User: The target is hydroxyacylglutathione hydrolase from Sporosarcina: MENNLFCGDALFSAGCGRVFTVDYKAQYETLQKFKRLDDAITVYPGHEYTETNLRFAYDMHPENEKISKSLEEVQELRAKGQPTLPTTIGREKEINLFLQVETLEDFIELRNARDAL

The starting design is an antibody Fv: VH: EVQLQESGPSLVKPSQTLSLTCSVTGDSITNNIWSWIRKFPGNKLEYMGYILDETTKVYHPSLKSRISITRDTSKNQYYLQLNSVTTEDTATYYCASLLKGVWGAGTTVTVSS VL: DIVLTQSPATLSVTPGDSVSLSCRASQSIRIYLHWYQQKSHESPRLLIKYARVLASGIPSRFSGSGSGTDFTLSINSVETEDFGMYFCQQSGNHHTTFGGGTKLEIK

Structure prediction before any mutation:
Amino acid sequence: MENNLFCGDALFSAGCGRVFTVDYKAQYETLQKFKRLDDAITVYPGHEYTETNLRFAYDMHPENEKISKSLEEVQELRAKGQPTLPTTIGREKEINLFLQVETLEDFIELRNARDAL
Amino acid sequence: EVQLQESGPSLVKPSQTLSLTCSVTGDSITNNIWSWIRKFPGNKLEYMGYILDETTKVYHPSLKSRISITRDTSKNQYYLQLNSVTTEDTATYYCASLLKGVWGAGTTVTVSS
Amino acid sequence: DIVLTQSPATLSVTPGDSVSLSCRASQSIRIYLHWYQQKSHESPRLLIKYARVLASGIPSRFSGSGSGTDFTLSINSVETEDFGMYFCQQSGNHHTTFGGGTKLEIK
Repeated sequence: MENNLFCGDALFSAGCGRVFTVDYKAQYETLQKFKRLDDAITVYPGHEYTETNLRFAYDMHPENEKISKSLEEVQELRAKGQPTLPTTIGREKEINLFLQVETLEDFIELRNARDAL
Repeated sequence: EVQLQESGPSLVKPSQTLSLTCSVTGDSITNNIWSWIRKFPGNKLEYMGYILDETTKVYHPSLKSRISITRDTSKNQYYLQLNSVTTEDTATYYCASLLKGVWGAGTTVTVSS
Repeated sequence: DIVLTQSPATLSVTPGDSVSLSCRASQSIRIYLHWYQQKSHESPRLLIKYARVLASGIPSRFSGSGSGTDFTLSINSVETEDFGMYFCQQSGNHHTTFGGGTKLEIK
């Protein structure tokens, strides 16, 4: 499965898992490693939280057309009862705010904002 | 319930080092961000810096040359050291977890000869 | 540093009035704006986090709104225990800053 990533709760489409048993630093470093993977790699998250994560991303960056377009597409899929996964590393770099943070401090703040909303 | 309590001197002479302790109960200080904030006379709040762990600390640039924040996980405490104090450092000092929205009661420190 | 400008500096009201307090950021902080209440001789009390989320144990007469640079704390029907100082705090930059405060006082 060299072109596929099975990532459990480490990465969701447009999001990442809550910090339950893994510290912030470890989760941040794992996501930085995913960010360095080939854009074409297919990502299979452990859960489908895509619409909720994209609503949060839209709230944070309503000016981002890739996020707003992706949210519309996902809303249509979910209205028809269709899956939103898998995704790709390349797509997640465009819509997933947790892959876009450049410091541990920004990651922690983003994670806590998502948990609160 | 997480609780924080500051302790240390209420009076420090100019040019000395101010040392404060924050005791945390109800949670471990590991895997969280712990901050020091001070309130000047006149109600101005200043963020001083934080500690996450021994390698991850951030200080306000105006204090960077004088401040040190450290922790002792076995005592569940973290510490503020502020070197070379002047009367302008007179303030109420708070320890806090801003992520949790929890503050200590505050300790008033006067810098005076 | 991101400057937070609170207005008005003082707001004199009668219990039962509804009020709005303003906080303006010198650059966008998206939703990373938090509101605190501080009464004399007390530590700050978190009211609102992330612009609009009511903190645990805070009465529903408090609400927050805004994003980007302009934020509002609203108190619907002020009660006598609400008088005191109100501060905004931003976390959208790793050098956290606070507003200068608004004093809510009895008319």

How does it sit on the target?

Expert: All structures and binding changes here are computed, not measured. Numbering is sequential along each chain, with H: marking the heavy chain, L: the light chain and no prefix the target.

Along a helical stretch of the target, H:Tyr50 hydrogen-bonds to Glu105, and L:Tyr50 and L:Ser91 to Glu109. H:Leu52, H:Ile33 and H:Leu99 rest against Leu104, Ile108 and Asn112, respectively. On one flank, H:Asp53 forms a salt bridge with Lys25. On the other, CDR-L1 covers Met60 and L:Arg52 pairs with Asp59. This design is the first baseline.

User: Assume H:Asn31→Leu is introduced. Is binding predicted to drop?

Expert: Yes, it is predicted to drop sharply. This CDR-H1 asparagine lies against Asp23 in a target loop, whereas the candidate has no reliable pose. Leucine may be a poor neighbour for that charged residue.

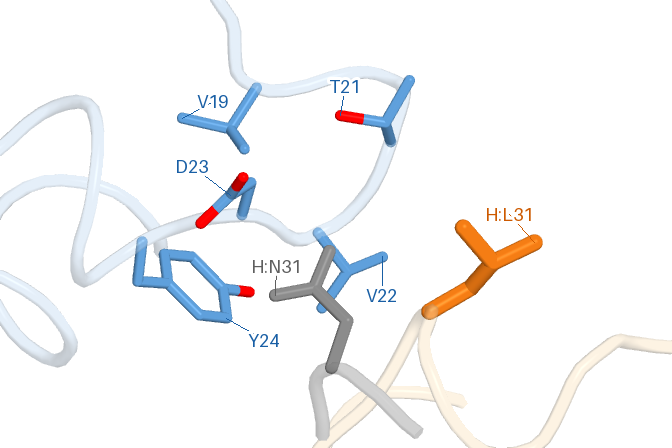
H:Asn31→Leu near Asp23 and Tyr24, with the old side chain gray, the new one orange and target residues blue. These views use one predicted model apiece and draw its polar contacts as dashes; the text counts only contacts that most of the models share.

User: Does L:Tyr32→Arg weaken binding?

Expert: Yes, predicted binding is far weaker. The CDR-L1 tyrosine lies across Met60, Glu109 and Ala113. With arginine the complex cannot be placed confidently, suggesting that a positive charge near Glu109 is no replacement for the ring.

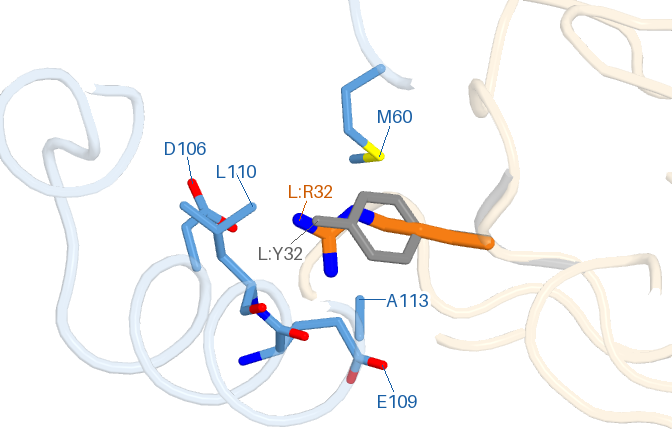
L:Tyr32→Arg overlaid on the baseline pose, with Met60, Glu109 and Ala113.

User: Is H:Leu99→Thr a neutral change for binding?

Expert: No, it is predicted to be very detrimental. The CDR-H3 leucine leans on Asn112, and threonine leaves the binding arrangement uncertain. A shorter, more polar side chain probably covers the helix less well.

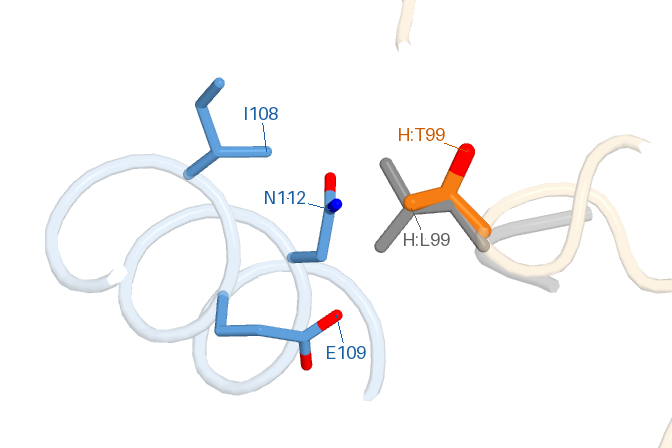
H:Leu99→Thr beside Ile108, Glu109 and Asn112.

User: Any binding benefit from L:Ile31→Leu?

Expert: Yes, a predicted benefit. Isoleucine in this CDR-L1 position touches Met60, while leucine reaches both Met60 and Asp59. L:Tyr50 also gains contact with Leu117. Moving the branch farther from the backbone seems to improve the fit without changing size. This candidate becomes the baseline.

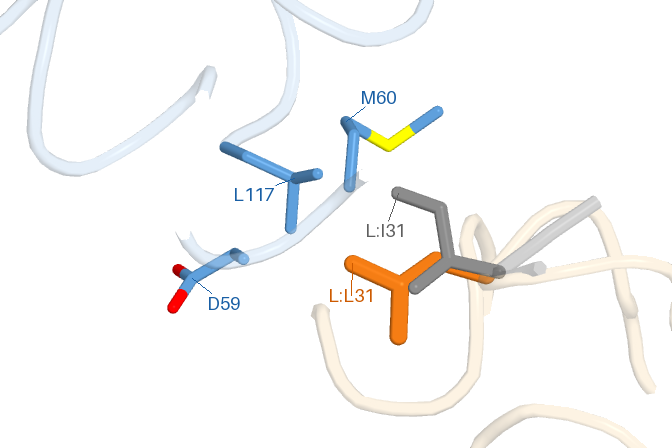
L:Ile31→Leu with Asp59, Met60 and Leu117.

User: Is L:Tyr32→Phe expected to enhance or reduce affinity?

Expert: It is expected to reduce it. Phenylalanine keeps the contacts with Met60, Glu109 and Ala113 and adds Leu110, so packing does not explain the loss. The tyrosine hydroxyl apparently matters, although it shows no hydrogen bond to the target in the baseline.

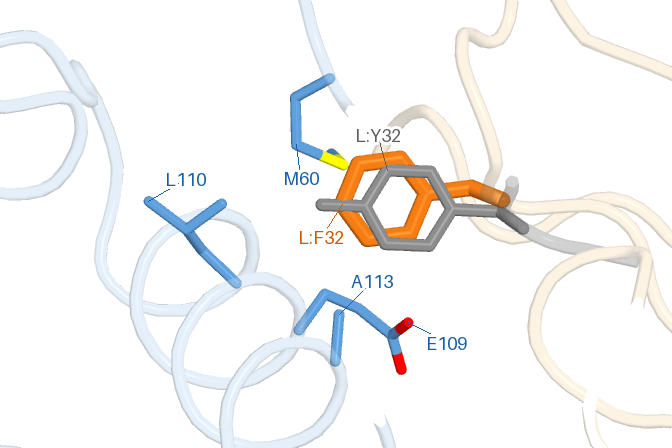
L:Tyr32→Phe among Met60, Glu109, Leu110 and Ala113.

User: Which direction does affinity move with L:Tyr32→Asp?

Expert: Steeply downward, in the prediction, and no dependable pose emerges. Aspartate removes the ring that covers Met60 and Ala113, and its negative charge may also repel Glu109.

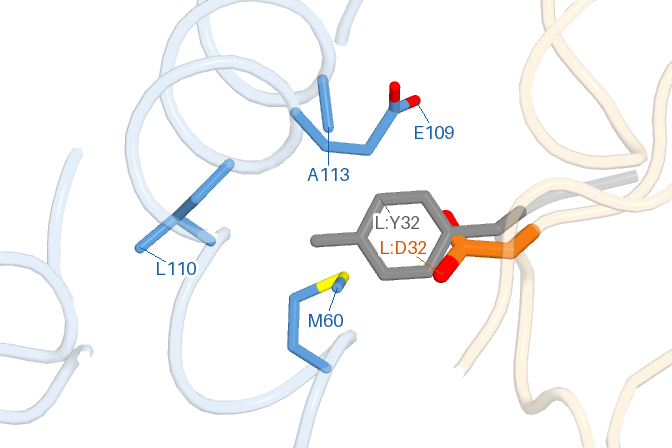
L:Tyr32→Asp laid onto the baseline pose near Met60, Glu109 and Ala113.

User: Suppose L:Tyr50→Arg is introduced. Is binding predicted to fall?

Expert: Yes, it is predicted to fall a long way. This CDR-L2 tyrosine hydrogen-bonds to Glu109 while lying along Asn112, Ala113, Ala116 and Leu117. Arginine could in principle pair with glutamate, but the candidate finds no convincing pose, perhaps because a flexible chain cannot reproduce the ring's fit.

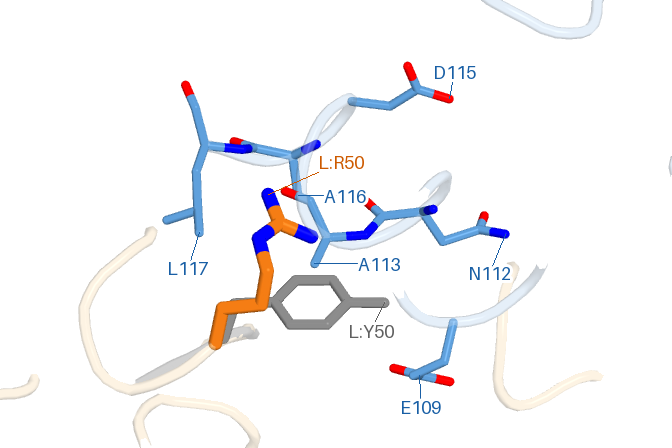
L:Tyr50→Arg superimposed on the baseline pose, with Glu109, Asn112 and Ala116.

User: Does L:Arg52→Ala weaken binding?

Expert: Yes, it is predicted to. The CDR-L2 arginine forms a salt bridge with Asp59 and touches Leu117. Alanine makes no lasting contact, and L:Tyr50 trades its packing against Leu117 for Glu109. The lost charge pair and packing are the likely cost.

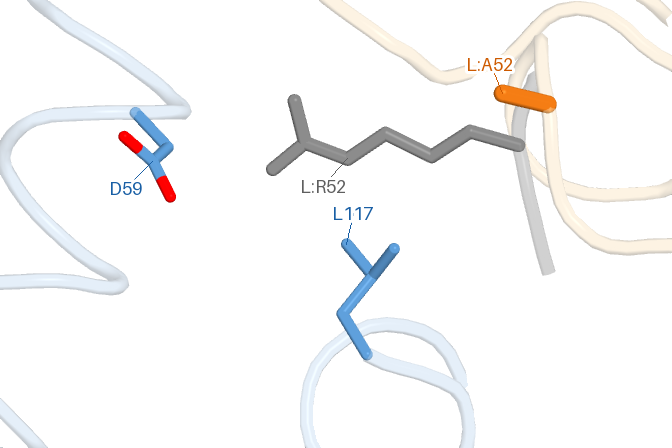
L:Arg52→Ala with Asp59 and Leu117.

User: Is L:Tyr32→Gly neutral as far as binding goes?

Expert: No, the predicted loss is large. Glycine leaves no side chain to span Met60, Glu109 and Ala113, and the pose is unresolved. Of the substitutions here, phenylalanine costs least, which suggests that the aromatic ring does much of the work.

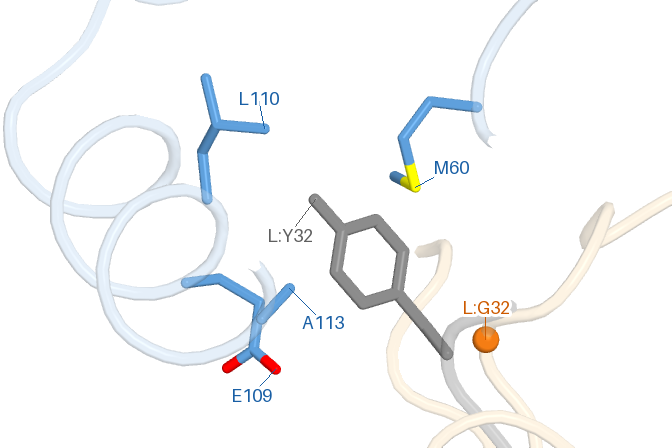
L:Tyr32→Gly placed on the baseline pose beside Met60, Glu109 and Ala113.

User: Any binding benefit from H:Ile33→Phe?

Expert: None, it is a predicted liability. Both residues contact Ile108 from CDR-H1, so the larger ring gains no new partner. It may fit the space less comfortably, but the contacts give no clear reason.

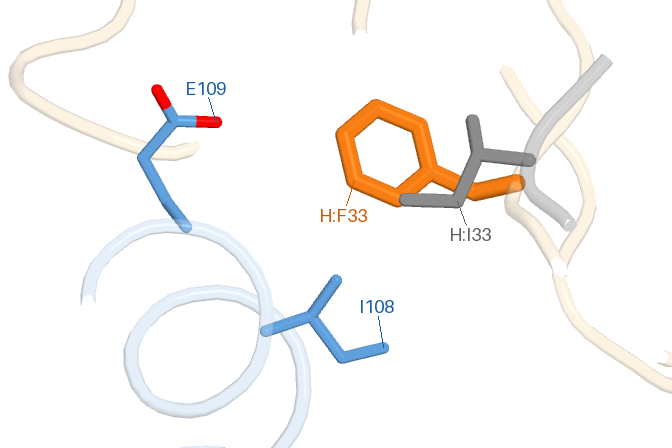
H:Ile33→Phe next to Ile108 and Glu109.

User: Is L:Arg30→Thr expected to be affinity-enhancing or affinity-reducing?

Expert: It is expected to be neither. In the baseline this CDR-L1 arginine touches Met60 and His61, and threonine keeps only Met60. The charge and the His61 loop contact therefore look dispensable. The baseline retains arginine.

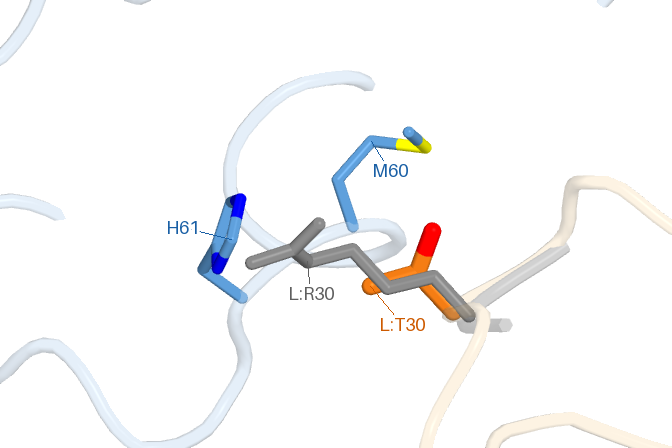
L:Arg30→Thr beside Met60 and His61.

User: Which way does affinity move with L:Ser91→Thr?

Expert: Downward, as modelled. Both side chains sit against Glu109 from CDR-L3 and hydrogen-bond to it, so the contacts leave the difference unexplained. The added methyl group might crowd the site.

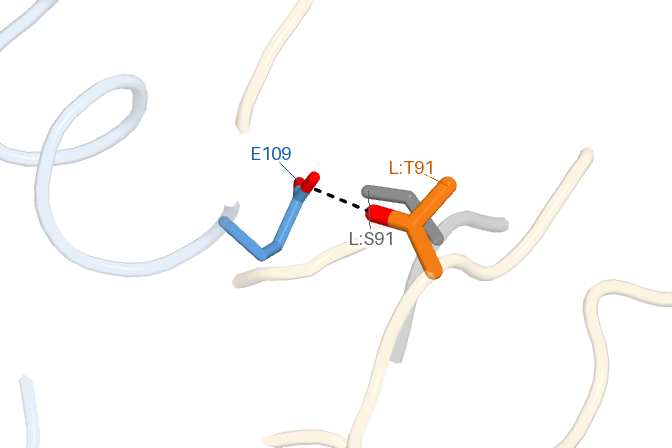
L:Ser91→Thr with Glu109.

User: Assume H:Asn31→Lys is made. Is binding predicted to drop?

Expert: Yes, a drop is predicted. In the current baseline asparagine only grazes Tyr24, and lysine merely brushes Val22, with no salt bridge to nearby Asp23. Such faint contacts do not account for the loss.

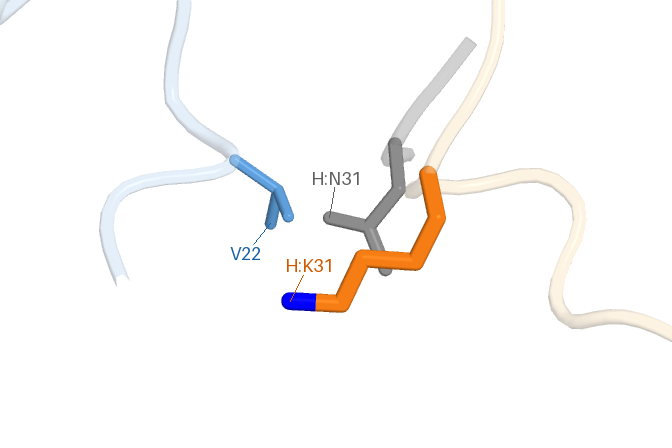
H:Asn31→Lys near Val22.

User: Does L:Val53→Thr weaken binding?

Expert: Yes, modelled binding is much weaker. The CDR-L2 valine rests on Leu117, whereas threonine hydrogen-bonds to the Ala116 backbone. L:Tyr32 gains a hydrogen bond to the Leu110 backbone, but L:Tyr50 loses Leu117 and H:Asp53 loses its salt bridge with Lys25. A hydroxyl may disturb this nonpolar patch, and new hydrogen bonds need not repay the cost of shedding water.

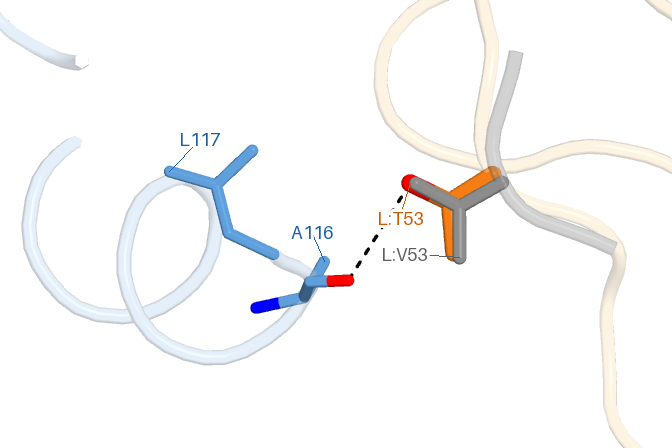
L:Val53→Thr beside Ala116 and Leu117.

User: Is L:Tyr50→Trp a neutral substitution?

Expert: No, it is predicted to be highly detrimental, and the candidate has no trustworthy pose. Tryptophan lacks the hydroxyl that tyrosine offers Glu109, and may be too bulky to lie along Asn112, Ala113 and Ala116. Being aromatic appears insufficient here.

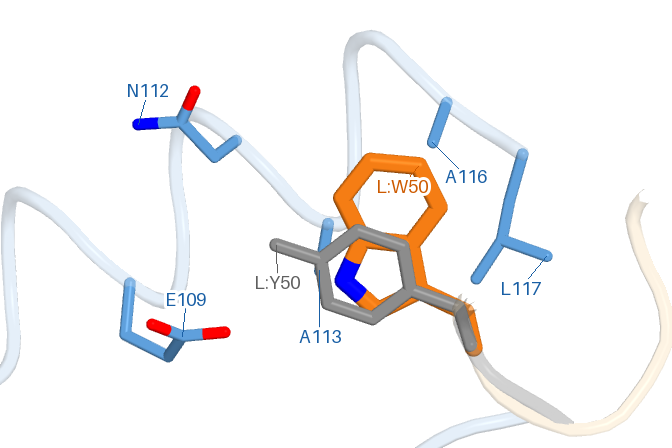
L:Tyr50→Trp overlaid on the baseline pose, with Glu109, Asn112, Ala113 and Ala116.

User: Any gain in binding from L:Val53→Ala?

Expert: Yes, a predicted gain. Alanine contacts Ala116 in place of Leu117, L:Tyr50 adds packing against Glu109, and L:His94 gains a hydrogen bond to Asp106. Meanwhile, H:Asp53 and H:Thr55 lose their links to Lys25. The salt bridge disappears with threonine too, so it cannot explain their opposite outcomes. A small nonpolar residue may let the light chain settle better. This candidate is the new baseline.

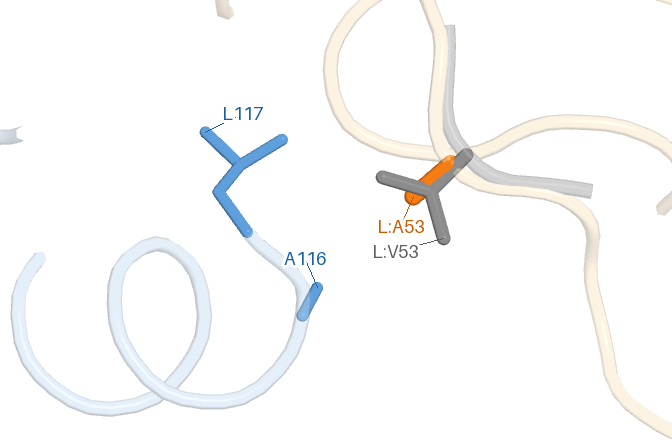
L:Val53→Ala with Ala116 and Leu117.

User: Is H:Leu52→Tyr expected to raise or lower affinity?

Expert: It is expected to raise it. Tyrosine in this CDR-H2 position keeps leucine's contacts with Leu104 and Ile108, extends to Tyr24 and Lys25, and hydrogen-bonds to the Lys25 backbone. The H:Asp53 salt bridge and H:Thr55 hydrogen bond to Lys25 return and H:Leu99 reaches Ile108, though L:His94 lets go of Asp106. A ring with a polar tip plausibly suits the span between these two helical segments. The substitution joins the baseline.

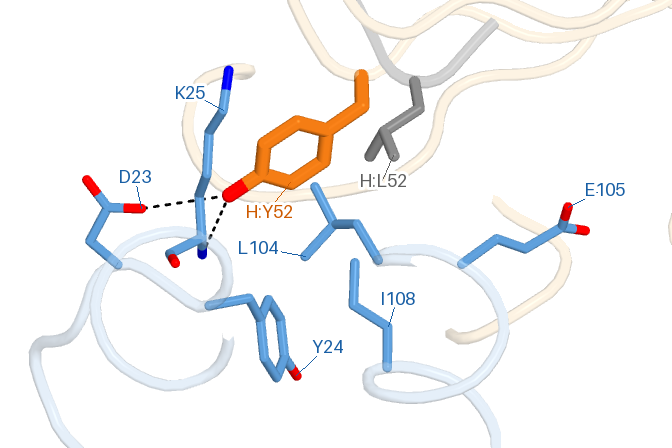
H:Leu52→Tyr among Tyr24, Lys25, Leu104 and Ile108.

User: Where does affinity go with L:His94→Thr?

Expert: Predicted affinity stays about where it is. The CDR-L3 histidine only skims Glu105, while threonine hydrogen-bonds to it, and L:Arg30 gains a hydrogen bond to His61. These bonds may simply replace bonds to water. The substitution is not carried forward.

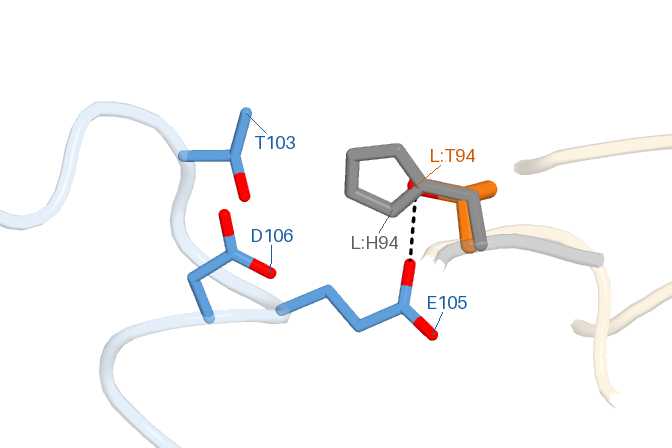
L:His94→Thr near Thr103, Glu105 and Asp106.

User: Which design is best overall?

Expert: The one combining L:Ile31→Leu, L:Val53→Ala and H:Leu52→Tyr. It is predicted to bind far better than the starting design, and its interface is modelled with confidence.

Its sequences are: VH: EVQLQESGPSLVKPSQTLSLTCSVTGDSITNNIWSWIRKFPGNKLEYMGYIYDETTKVYHPSLKSRISITRDTSKNQYYLQLNSVTTEDTATYYCASLLKGVWGAGTTVTVSS VL: DIVLTQSPATLSVTPGDSVSLSCRASQSIRLYLHWYQQKSHESPRLLIKYARALASGIPSRFSGSGSGTDFTLSINSVETEDFGMYFCQQSGNHHTTFGGGTKLEIK

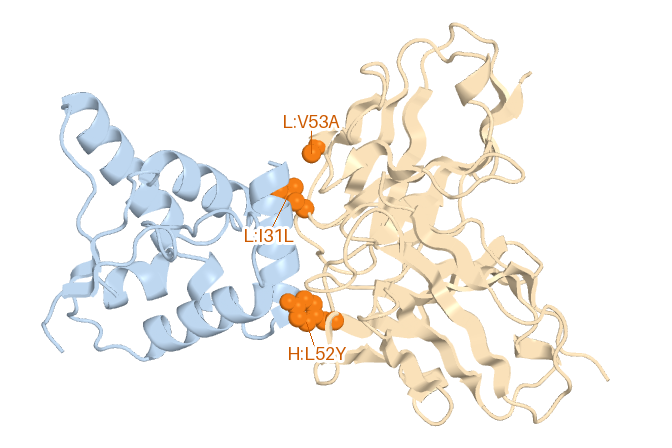
The whole final complex, with the target pale blue, the binder pale orange and the side chains that differ from the start as orange spheres.

User: What does this target want from a binder?

Expert: The predictions favor tyrosines and well-fitted nonpolar residues along the helical stretch from Leu104 to Ala116. Around Glu109, they favor L:Tyr32 for packing, L:Tyr50 for packing and a hydrogen bond, and the small hydroxyl side chain of L:Ser91. H:Ile33 and H:Leu99 supply aliphatic cover for Ile108 and Asn112. H:Tyr50 bonds to Glu105, though no substitution tests it.

On the flanks, they favor H:Tyr52 reaching Tyr24 and Lys25 alongside H:Asp53 and H:Thr55, L:Leu31 against Asp59 and Met60, a positive L:Arg52 opposite Asp59, and a small nonpolar L:Ala53 against Ala116. L:Arg30 and L:His94 each tolerate threonine.

They disfavor replacing L:Tyr32 or L:Tyr50, even with the aromatic residues tried, and trimming L:Arg52. They also disfavor extra bulk at H:Ile33 or L:Ser91, threonine in place of H:Leu99 or L:Ala53, and leucine or lysine in place of H:Asn31, which hydrogen-bonds to the Tyr24 backbone in the final design. Added hydrogen bonds alone are a poor guide, since the predicted gains come with changes in how side chains pack.